# Side-chain changes in a minibinder against an Hpt domain

The target is an Hpt domain-containing protein from Devosiaceae.

Target sequence: MARSLEALFPAAYEAAARRRPIDLVHLAKQTLGDWALECEVMRMFDEVARTYFGRLEASTNSQELLVNLHALKGAASGVGAWGIVDMCKLAEHEVRQGDINPERIDDIAMTVEETRVFIAELLEDEPI

Starting binder sequence: DEEEELSDEQFLRVLMRLELDFAEFMMEDLEEIVEEEEDEDEEEALYRMFEDAAEHFAQMLMRIYRRHLERRARRQ

Computed backbone of the complex, before any changes:
Amino acid sequence: MARSLEALFPAAYEAAARRRPIDLVHLAKQTLGDWALECEVMRMFDEVARTYFGRLEASTNSQELLVNLHALKGAASGVGAWGIVDMCKLAEHEVRQGDINPERIDDIAMTVEETRVFIAELLEDEPI
Amino acid sequence: DEEEELSDEQFLRVLMRLELDFAEFMMEDLEEIVEEEEDEDEEEALYRMFEDAAEHFAQMLMRIYRRHLERRARRQ
């Protein structure tokens, strides 16, 4: 899992990687260093994040919120979108405590948007 | 050491691992999310939501593989 991989890197390197919307060091490991595959996975995540956030936003009860948060968190964890993972964890905790903080959905939306912008900028320079 | 780009098999294997990791992740908390739901209709709806996410994720990964094969076929 991501925590195990971070233990293998120097603190400064890990801090820099986690500040970016997608941890490209993590993603490179997942894709065996194949940059073309990394780009395809990021392109996939752009669509997945939008879709799963839409489902999350449309949730009507706690159980639906938890399923949709878990799905978004899982996809984000796979690509190293740690900001989204952290927000989803906080939201899951709030739901399990009784009800999600209304601000939390907006926070997730902003973090997803930041990640999608990052992907769009990075992919503008890459051939398909 | 002379290595080409990922072979089609290696490419697919990476995608399959990503799919398996996602599926395993989804299963970790699914029981906790649905275990206290006694209404069978609501329980079924939750399982369908999980299945929809898993199917969607798998479909996205297959699109990556399909695009990879198309690119290989177009190279001069």
């Amino acid at each position: 899992m991501a925590r195990s991989l971070e233990a293998l890197f120097p603190a400064a390197y890990e801090a820099a990687a986690r500040r970016r919307p997608i941890d490209l060091v993590h993603l490179a490991k997942q894709t065996l260093g194949d940059w073309a595959l990394e780009c395809e996975v990021m392109r996939m995540f752009d669509e997945v994040a939008r879709t799963y956030f839409g489902r999350l936003e449309a949730s009507t009860n706690s159980q639906e919120l938890l399923v949709n948060l878990h799905a978004l968190k899982g996809a984000a964890s796979g690509v190293g979108a740690w900001g989204i993972v952290d927000m989803c964890k906080l939201a899951e905790h709030e739901v399990r405590q009784g009800d999600i903080n209304p601000e939390r959905i907006d926070d997730i939306a902003m973090t997803v948007e930041e990640t999608r912008v990052f992907i769009a900028e990075l992919l503008e320079d890459e051939p398909i | 050491d002379e290595e080409e780009e990922l072979s089609d098999e290696q490419f697919l294997r990476v995608l399959m691992r990503l799919e398996l990791d996602f599926a395993e992740f989804m299963m970790e908390d699914l029981e906790e999310i649905v275990e206290e739901e006694e209404d069978e209709d609501e329980e079924e709806a939750l399982y369908r939501m999980f299945e929809d996410a898993a199917e969607h994720f798998a479909q996205m990964l297959m699109r990556i593989y399909r695009r990879h094969l198309e690119r290989r076929a177009r190279r001069q």

All structures and outcomes here are model predictions, untested by experiment.

## Arg71 to Ala

Binder Arg71, in helix 2, salt-bridges target Glu40 and touches Ile128. Does Ala weaken binding relative to the parent sequence, here the starting binder?

Prediction: No, binding is about unchanged, and the parent stays. Ala makes no lasting contact, but binder Arg67 still pairs with Glu40, perhaps making Arg71 redundant.

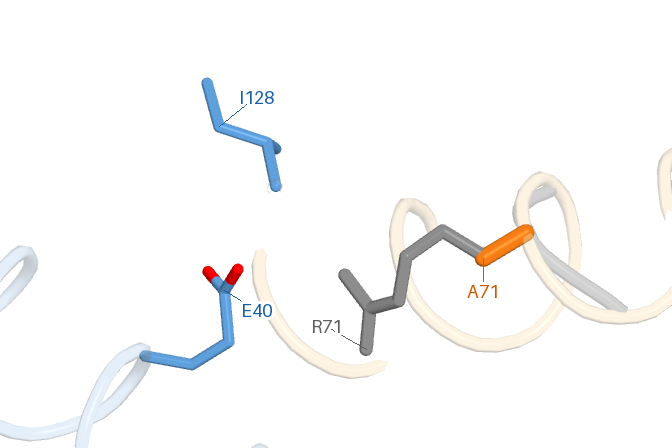
Arg71 to Ala (old side chain gray, new orange) near target Glu40 and Ile128 (blue). Here and below, any dashes link polar atoms that lie close in one sampled model; the description keeps to bonds found in a majority of the models.

## Phe22 to Leu, Phe25 to Tyr, Phe57 to Glu

In helix 1, Phe22 meets target Gly74 and Ala75, and Phe25 meets His70, Lys73 and Gly74. Phe57, in helix 2, contacts target Met44 and Ala75. Are these changes likely to harm binding?

Prediction: Yes, severely, and the parent stays. Leu22 only grazes the target, while Tyr25 and Glu57 hydrogen-bond to its Ser77 and Tyr52, respectively. Lost aromatic packing and a charge beside Met44 may outweigh those bonds, though no change is isolated.

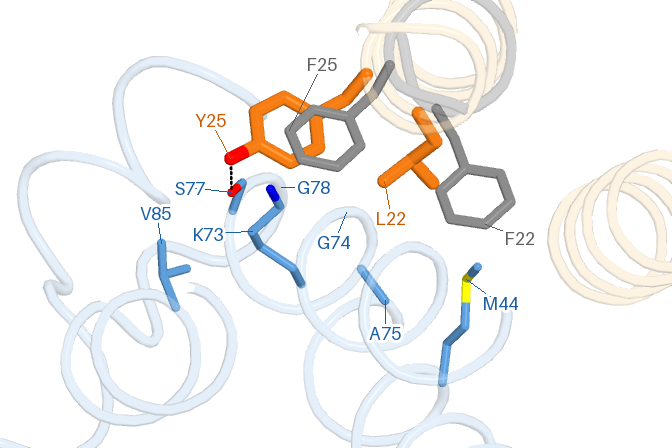
Phe22 to Leu and Phe25 to Tyr near target Lys73, Gly74, Ala75 and Ser77.

## Phe11 to Tyr

Phe11, in helix 1, rests against target Leu37. Does binding survive Tyr intact?

Prediction: Yes, and it improves, making this variant the parent sequence. Tyr keeps the Leu37 contact and adds none, so the contacts leave the gain unexplained.

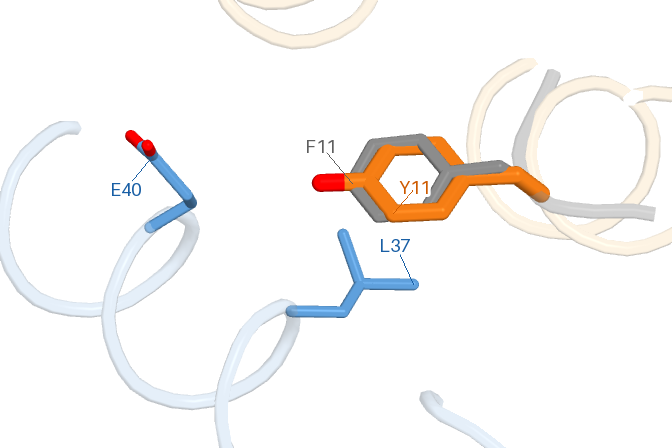
Phe11 to Tyr beside target Leu37 and Glu40.

## Met60 to Gln

Met60, in helix 2, touches target Met44, Glu47 and Val48. If Gln is introduced, does binding go down?

Prediction: No, it holds steady, and the parent stays. Gln still reaches Met44 and Val48, but binder Arg63 loses its salt bridge to target Glu47, suggesting that pairing is dispensable.

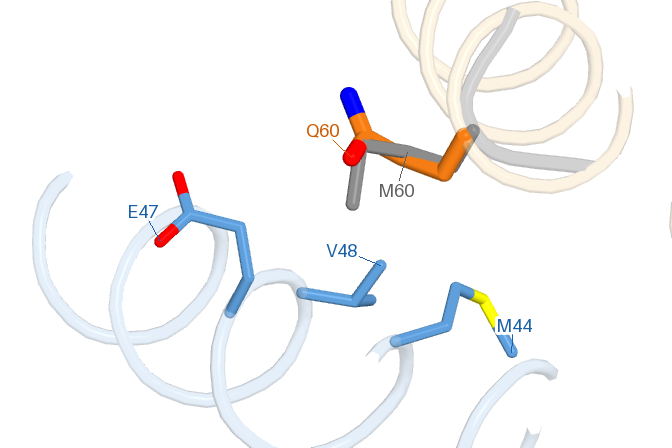
Met60 to Gln beside target Met44, Glu47 and Val48.

## Met27 to Gln, Ala53 to Ile, Phe57 to Tyr

Met27, in helix 1, has no lasting target contact. In helix 2, Ala53's backbone hydrogen-bonds to target Tyr52, and Phe57 meets Met44 and Ala75. Is this variant a better, worse or equivalent binder?

Prediction: Better, and all three changes enter the parent sequence. Ile53 adds packing against target Tyr52, Arg55 and Ala71, and Tyr57 adds Val48 and Tyr52. Gln27 remains off the interface. Fuller packing around Tyr52 plausibly helps, but individual contributions are unknown.

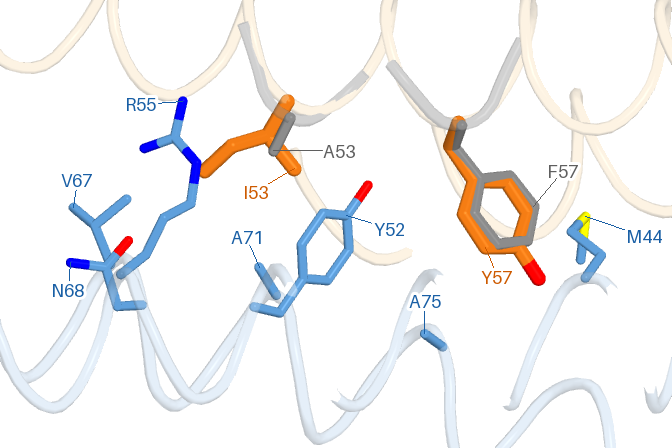
Ala53 to Ile and Phe57 to Tyr near target Met44, Tyr52, Arg55 and Ala71.

## Leu18 to Met, Asp29 to Lys, Glu43 to Lys

In helix 1, Leu18 grazes target Gln30 and Val41, while Asp29 hydrogen-bonds to His70 near the like-charged Glu92. Glu43, in helix 2, has no lasting contact. Do these changes weaken binding?

Prediction: No, it is about unchanged, and the parent stays. Met18 settles against Val41, Lys29 touches His70 without the hydrogen bond, and Lys43 stays clear. Small gains and losses may cancel.

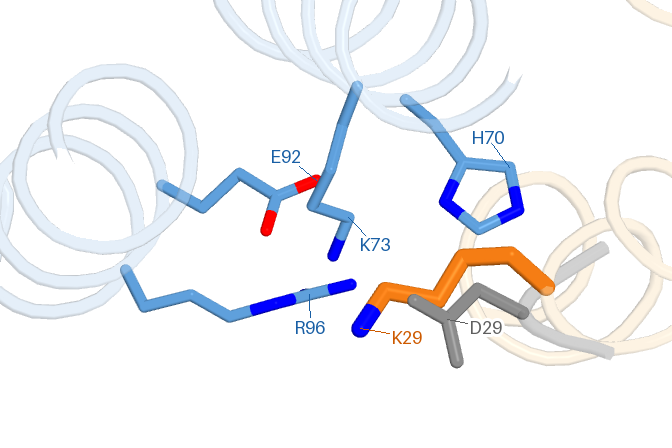
Asp29 to Lys near target His70, Lys73, Glu92 and Arg96.

## Leu6 to Ile

Leu6, in the binder's opening loop, contacts target Leu32 and forms a backbone hydrogen bond to Asp34. Is Ile likely to be harmful?

Prediction: No, likely neutral, and the parent stays. Ile keeps only packing against Asp34, suggesting the loop's exact fit matters little.

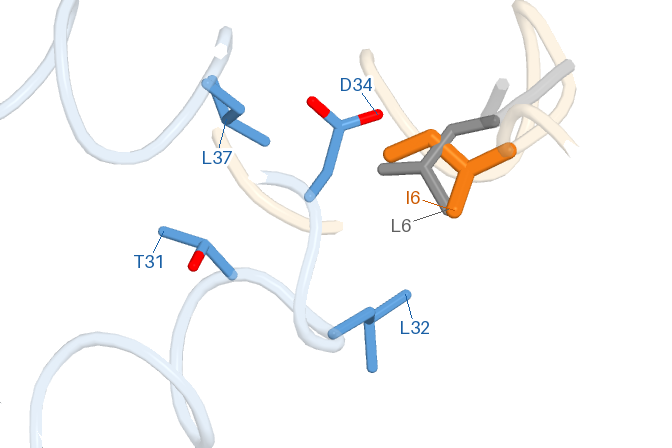
Leu6 to Ile near target Leu32 and Asp34.

## Asp29 to Lys

Asp29 hydrogen-bonds to target His70 and lies near Glu92. Does binding survive Lys alone?

Prediction: Yes, intact, and the parent stays. Lys touches His70 but approaches the target's positive Arg96, perhaps exchanging one repulsion for another.

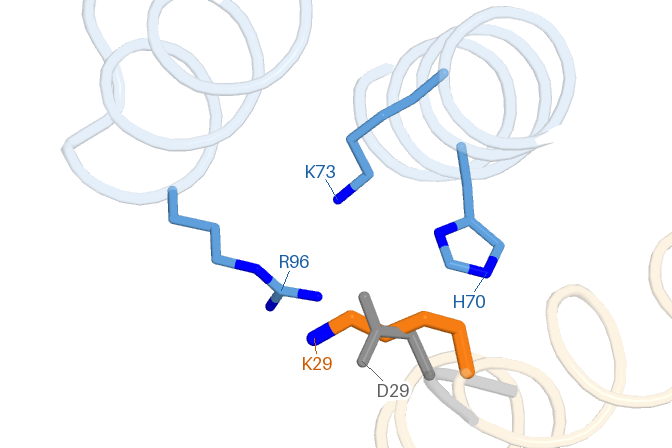
Asp29 to Lys beside target His70, Lys73 and Arg96.

## Glu42 to Leu

Glu42, in helix 2, has no lasting target contact. With Leu there, does binding go down?

Prediction: No, it holds steady, and the parent stays. Leu reaches target Gln63 as binder Ile33 loses it, possibly an even trade.

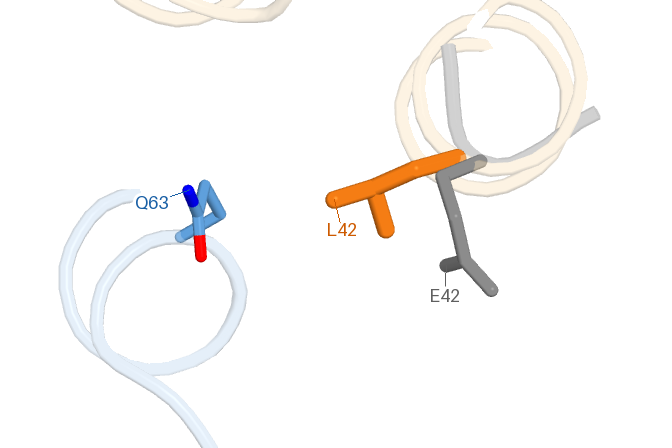
Glu42 to Leu near target Gln63.

## Met26 to Gln, Asp29 to Lys, Met60 to Gln

Met26, in helix 1, lies against target His70 and Ala71. Asp29 bonds to His70, and Met60 touches the target's Met44, Glu47 and Val48. Is this variant better, worse or equivalent?

Prediction: Equivalent, and the parent stays. Gln26 hydrogen-bonds to His70's backbone, possibly offsetting lost packing. Lys29 and Gln60 make the same contacts as they do singly.

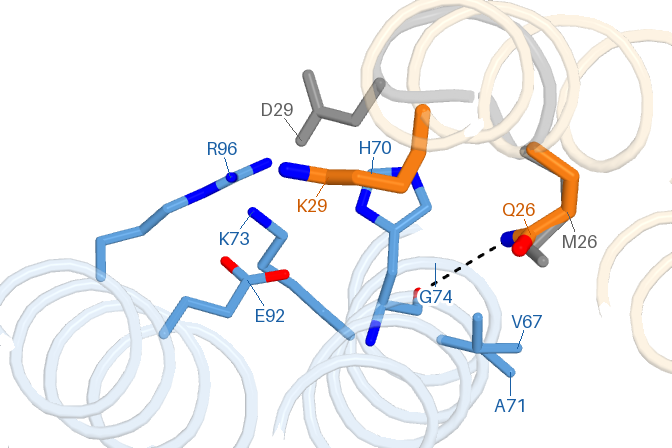
Met26 to Gln and Asp29 to Lys near target His70, Ala71 and Arg96.

## Glu4 to Gly, Phe25 to Asp, Ile33 to Met

Glu4, in the opening loop, has no lasting contact. In helix 1, Phe25 meets target His70, Lys73 and Gly74, and Ile33 meets Gln63, Leu66 and Val67. Do these changes weaken binding?

Prediction: No, it is about unchanged, and the parent stays. Gly4 and Asp25 hold no contacts, while Met33 keeps Ile's partners. New salt bridges, binder Glu36 to target Arg96 and binder Asp52 to target Arg55, may compensate for the missing ring.

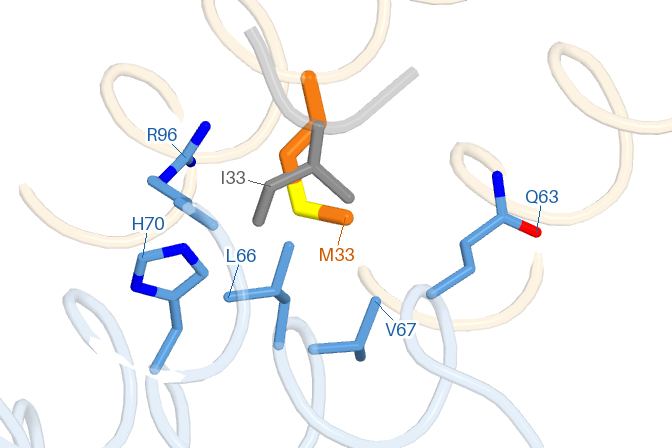
Ile33 to Met beside target Gln63, Leu66 and Val67.

## Ile64 to Tyr

Ile64, in helix 2, nestles against target Glu40, Val41 and Met44. Is Tyr likely to be harmful?

Prediction: Yes, likely harmful, and the parent stays. Tyr leaves Val41 and hydrogen-bonds to target Glu47 and the backbone of Arg43. This spot seems to suit a compact hydrophobic side chain better than a long ring, even one offering polar bonds.

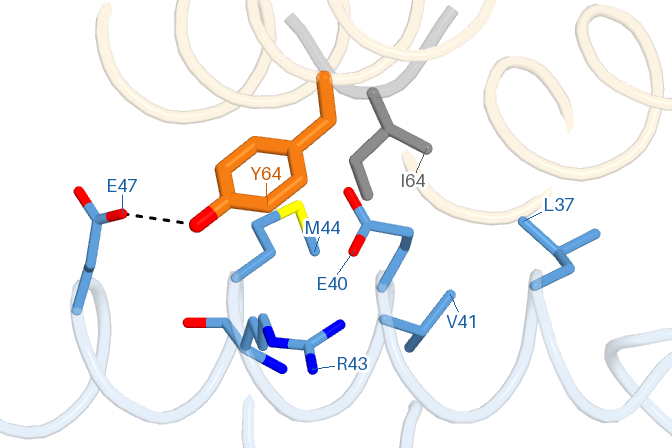
Ile64 to Tyr near target Val41, Arg43, Met44 and Glu47.

## Leu46 to Phe, His56 to Phe, Arg71 to Gln

Along helix 2, Leu46 touches target Gln63, His56 hydrogen-bonds to Tyr52, and Arg71 pairs with Glu40. Does binding survive these changes intact?

Prediction: No, it weakens greatly, and the parent stays. The binder's placement is too uncertain to assign contacts. Since position 71 tolerates Ala, suspicion falls on the phenylalanines: Phe46 adds bulk, and Phe56's ring cannot make histidine's hydrogen bond. Neither is tested alone.

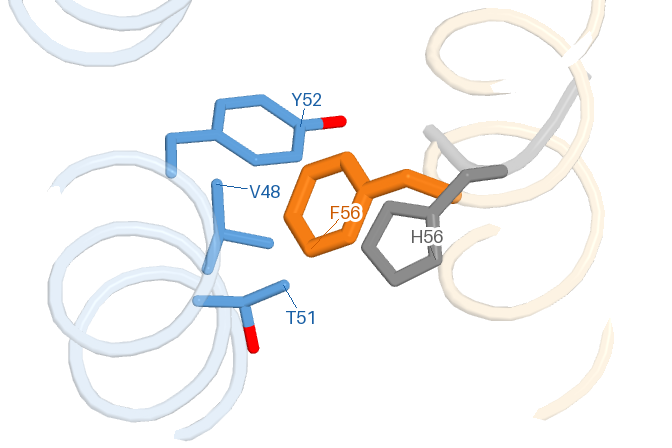
His56 to Phe, overlaid on the parent's pose, near target Val48, Thr51 and Tyr52.

## Met60 to Gly

Met60 spans target Met44, Glu47 and Val48. If Gly removes the side chain, does binding go down?

Prediction: No, it holds steady, and the parent stays. Gly only brushes Met44, and binder Arg63 again loses target Glu47. As with Gln, position 60 appears to contribute little.

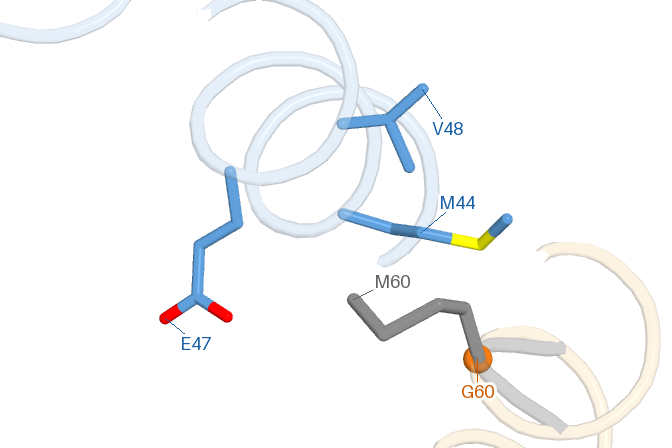
Met60 to Gly near target Met44, Glu47 and Val48.

## Asp29 to Leu

Asp29 hydrogen-bonds to target His70, close to Glu92. Does Leu give a better, worse or equivalent binder?

Prediction: Equivalent, and the parent stays. Leu contacts target Val67 and His70, while binder Ile33 loses Leu66 and Val67. Together with Lys, this suggests position 29 needs no particular charge.

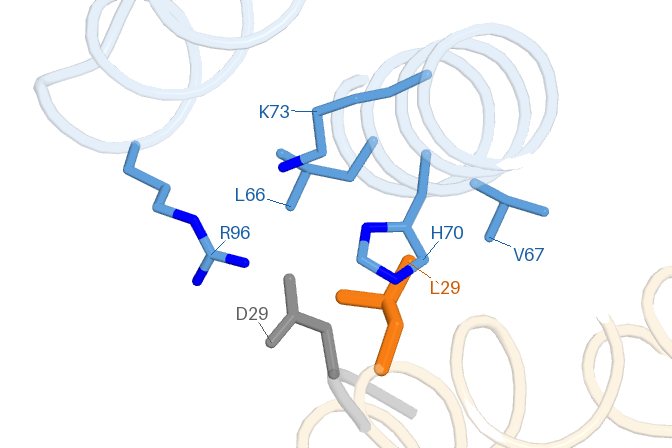
Asp29 to Leu near target Leu66, Val67 and His70.

## Phe25 to Gly, Ile53 to Val, Leu61 to Tyr

Phe25 meets target His70, Lys73 and Gly74. In helix 2, Ile53 contacts target Tyr52, Arg55 and Ala71, and Leu61 touches Met44. Do these changes weaken binding?

Prediction: Yes, binding is weaker, and the parent stays. Gly25 loses its contacts, Val53 loses Arg55 and the backbone bond to Tyr52, and Tyr61 keeps Met44. Thinner packing or glycine's helix-loosening tendency may contribute, but Asp25 also lacks contacts without an overall penalty, so the cause remains uncertain.

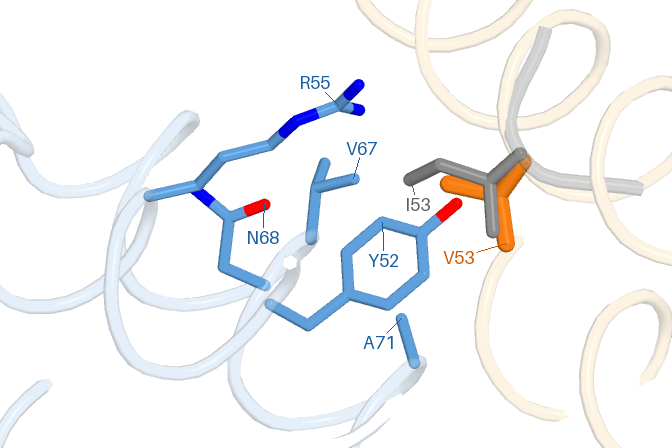
Ile53 to Val near target Tyr52, Arg55 and Ala71.

## What this target wants from a binder

The best design carries Phe11 to Tyr, Met27 to Gln, Ala53 to Ile and Phe57 to Tyr. It is predicted to bind better than the starting binder, with a confidently modelled interface.

Final binder sequence: DEEEELSDEQYLRVLMRLELDFAEFMQEDLEEIVEEEEDEDEEEALYRMFEDIAEHYAQMLMRIYRRHLERRARRQ

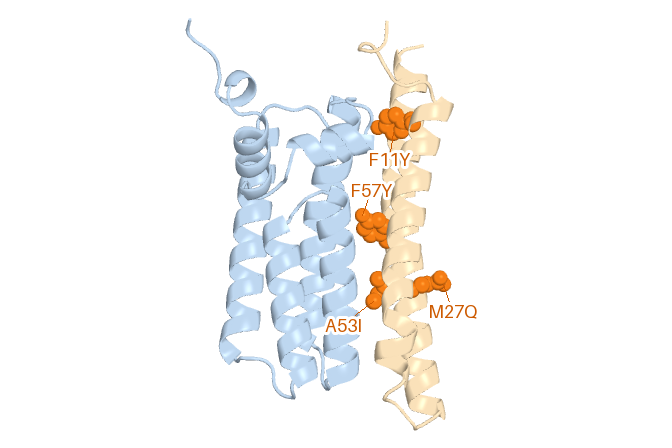
The final complex, with the target pale blue, the binder pale orange and changed side chains as orange spheres.

The predictions favor close packing along the target's helices. Binder Tyr11 suits target Leu37, and a compact hydrophobic residue like Ile64 suits target Val41 and Met44. Binder Ile53 and Tyr57, supported only jointly with Gln27, fill in around target Tyr52. Binder Phe22 against target Gly74 and Ala75, and hydrogen-bonding His56 beside target Tyr52, look worth keeping, although both are changed only in combinations.

Binder positions 6, 29, 42, 60 and 71 tolerate the single changes tried. The predictions disfavor Tyr64, the combination of Leu22, Tyr25 and Glu57, that of Phe46, Phe56 and Gln71, and that of Gly25, Val53 and Tyr61. New hydrogen bonds do not reliably repay lost hydrophobic fit.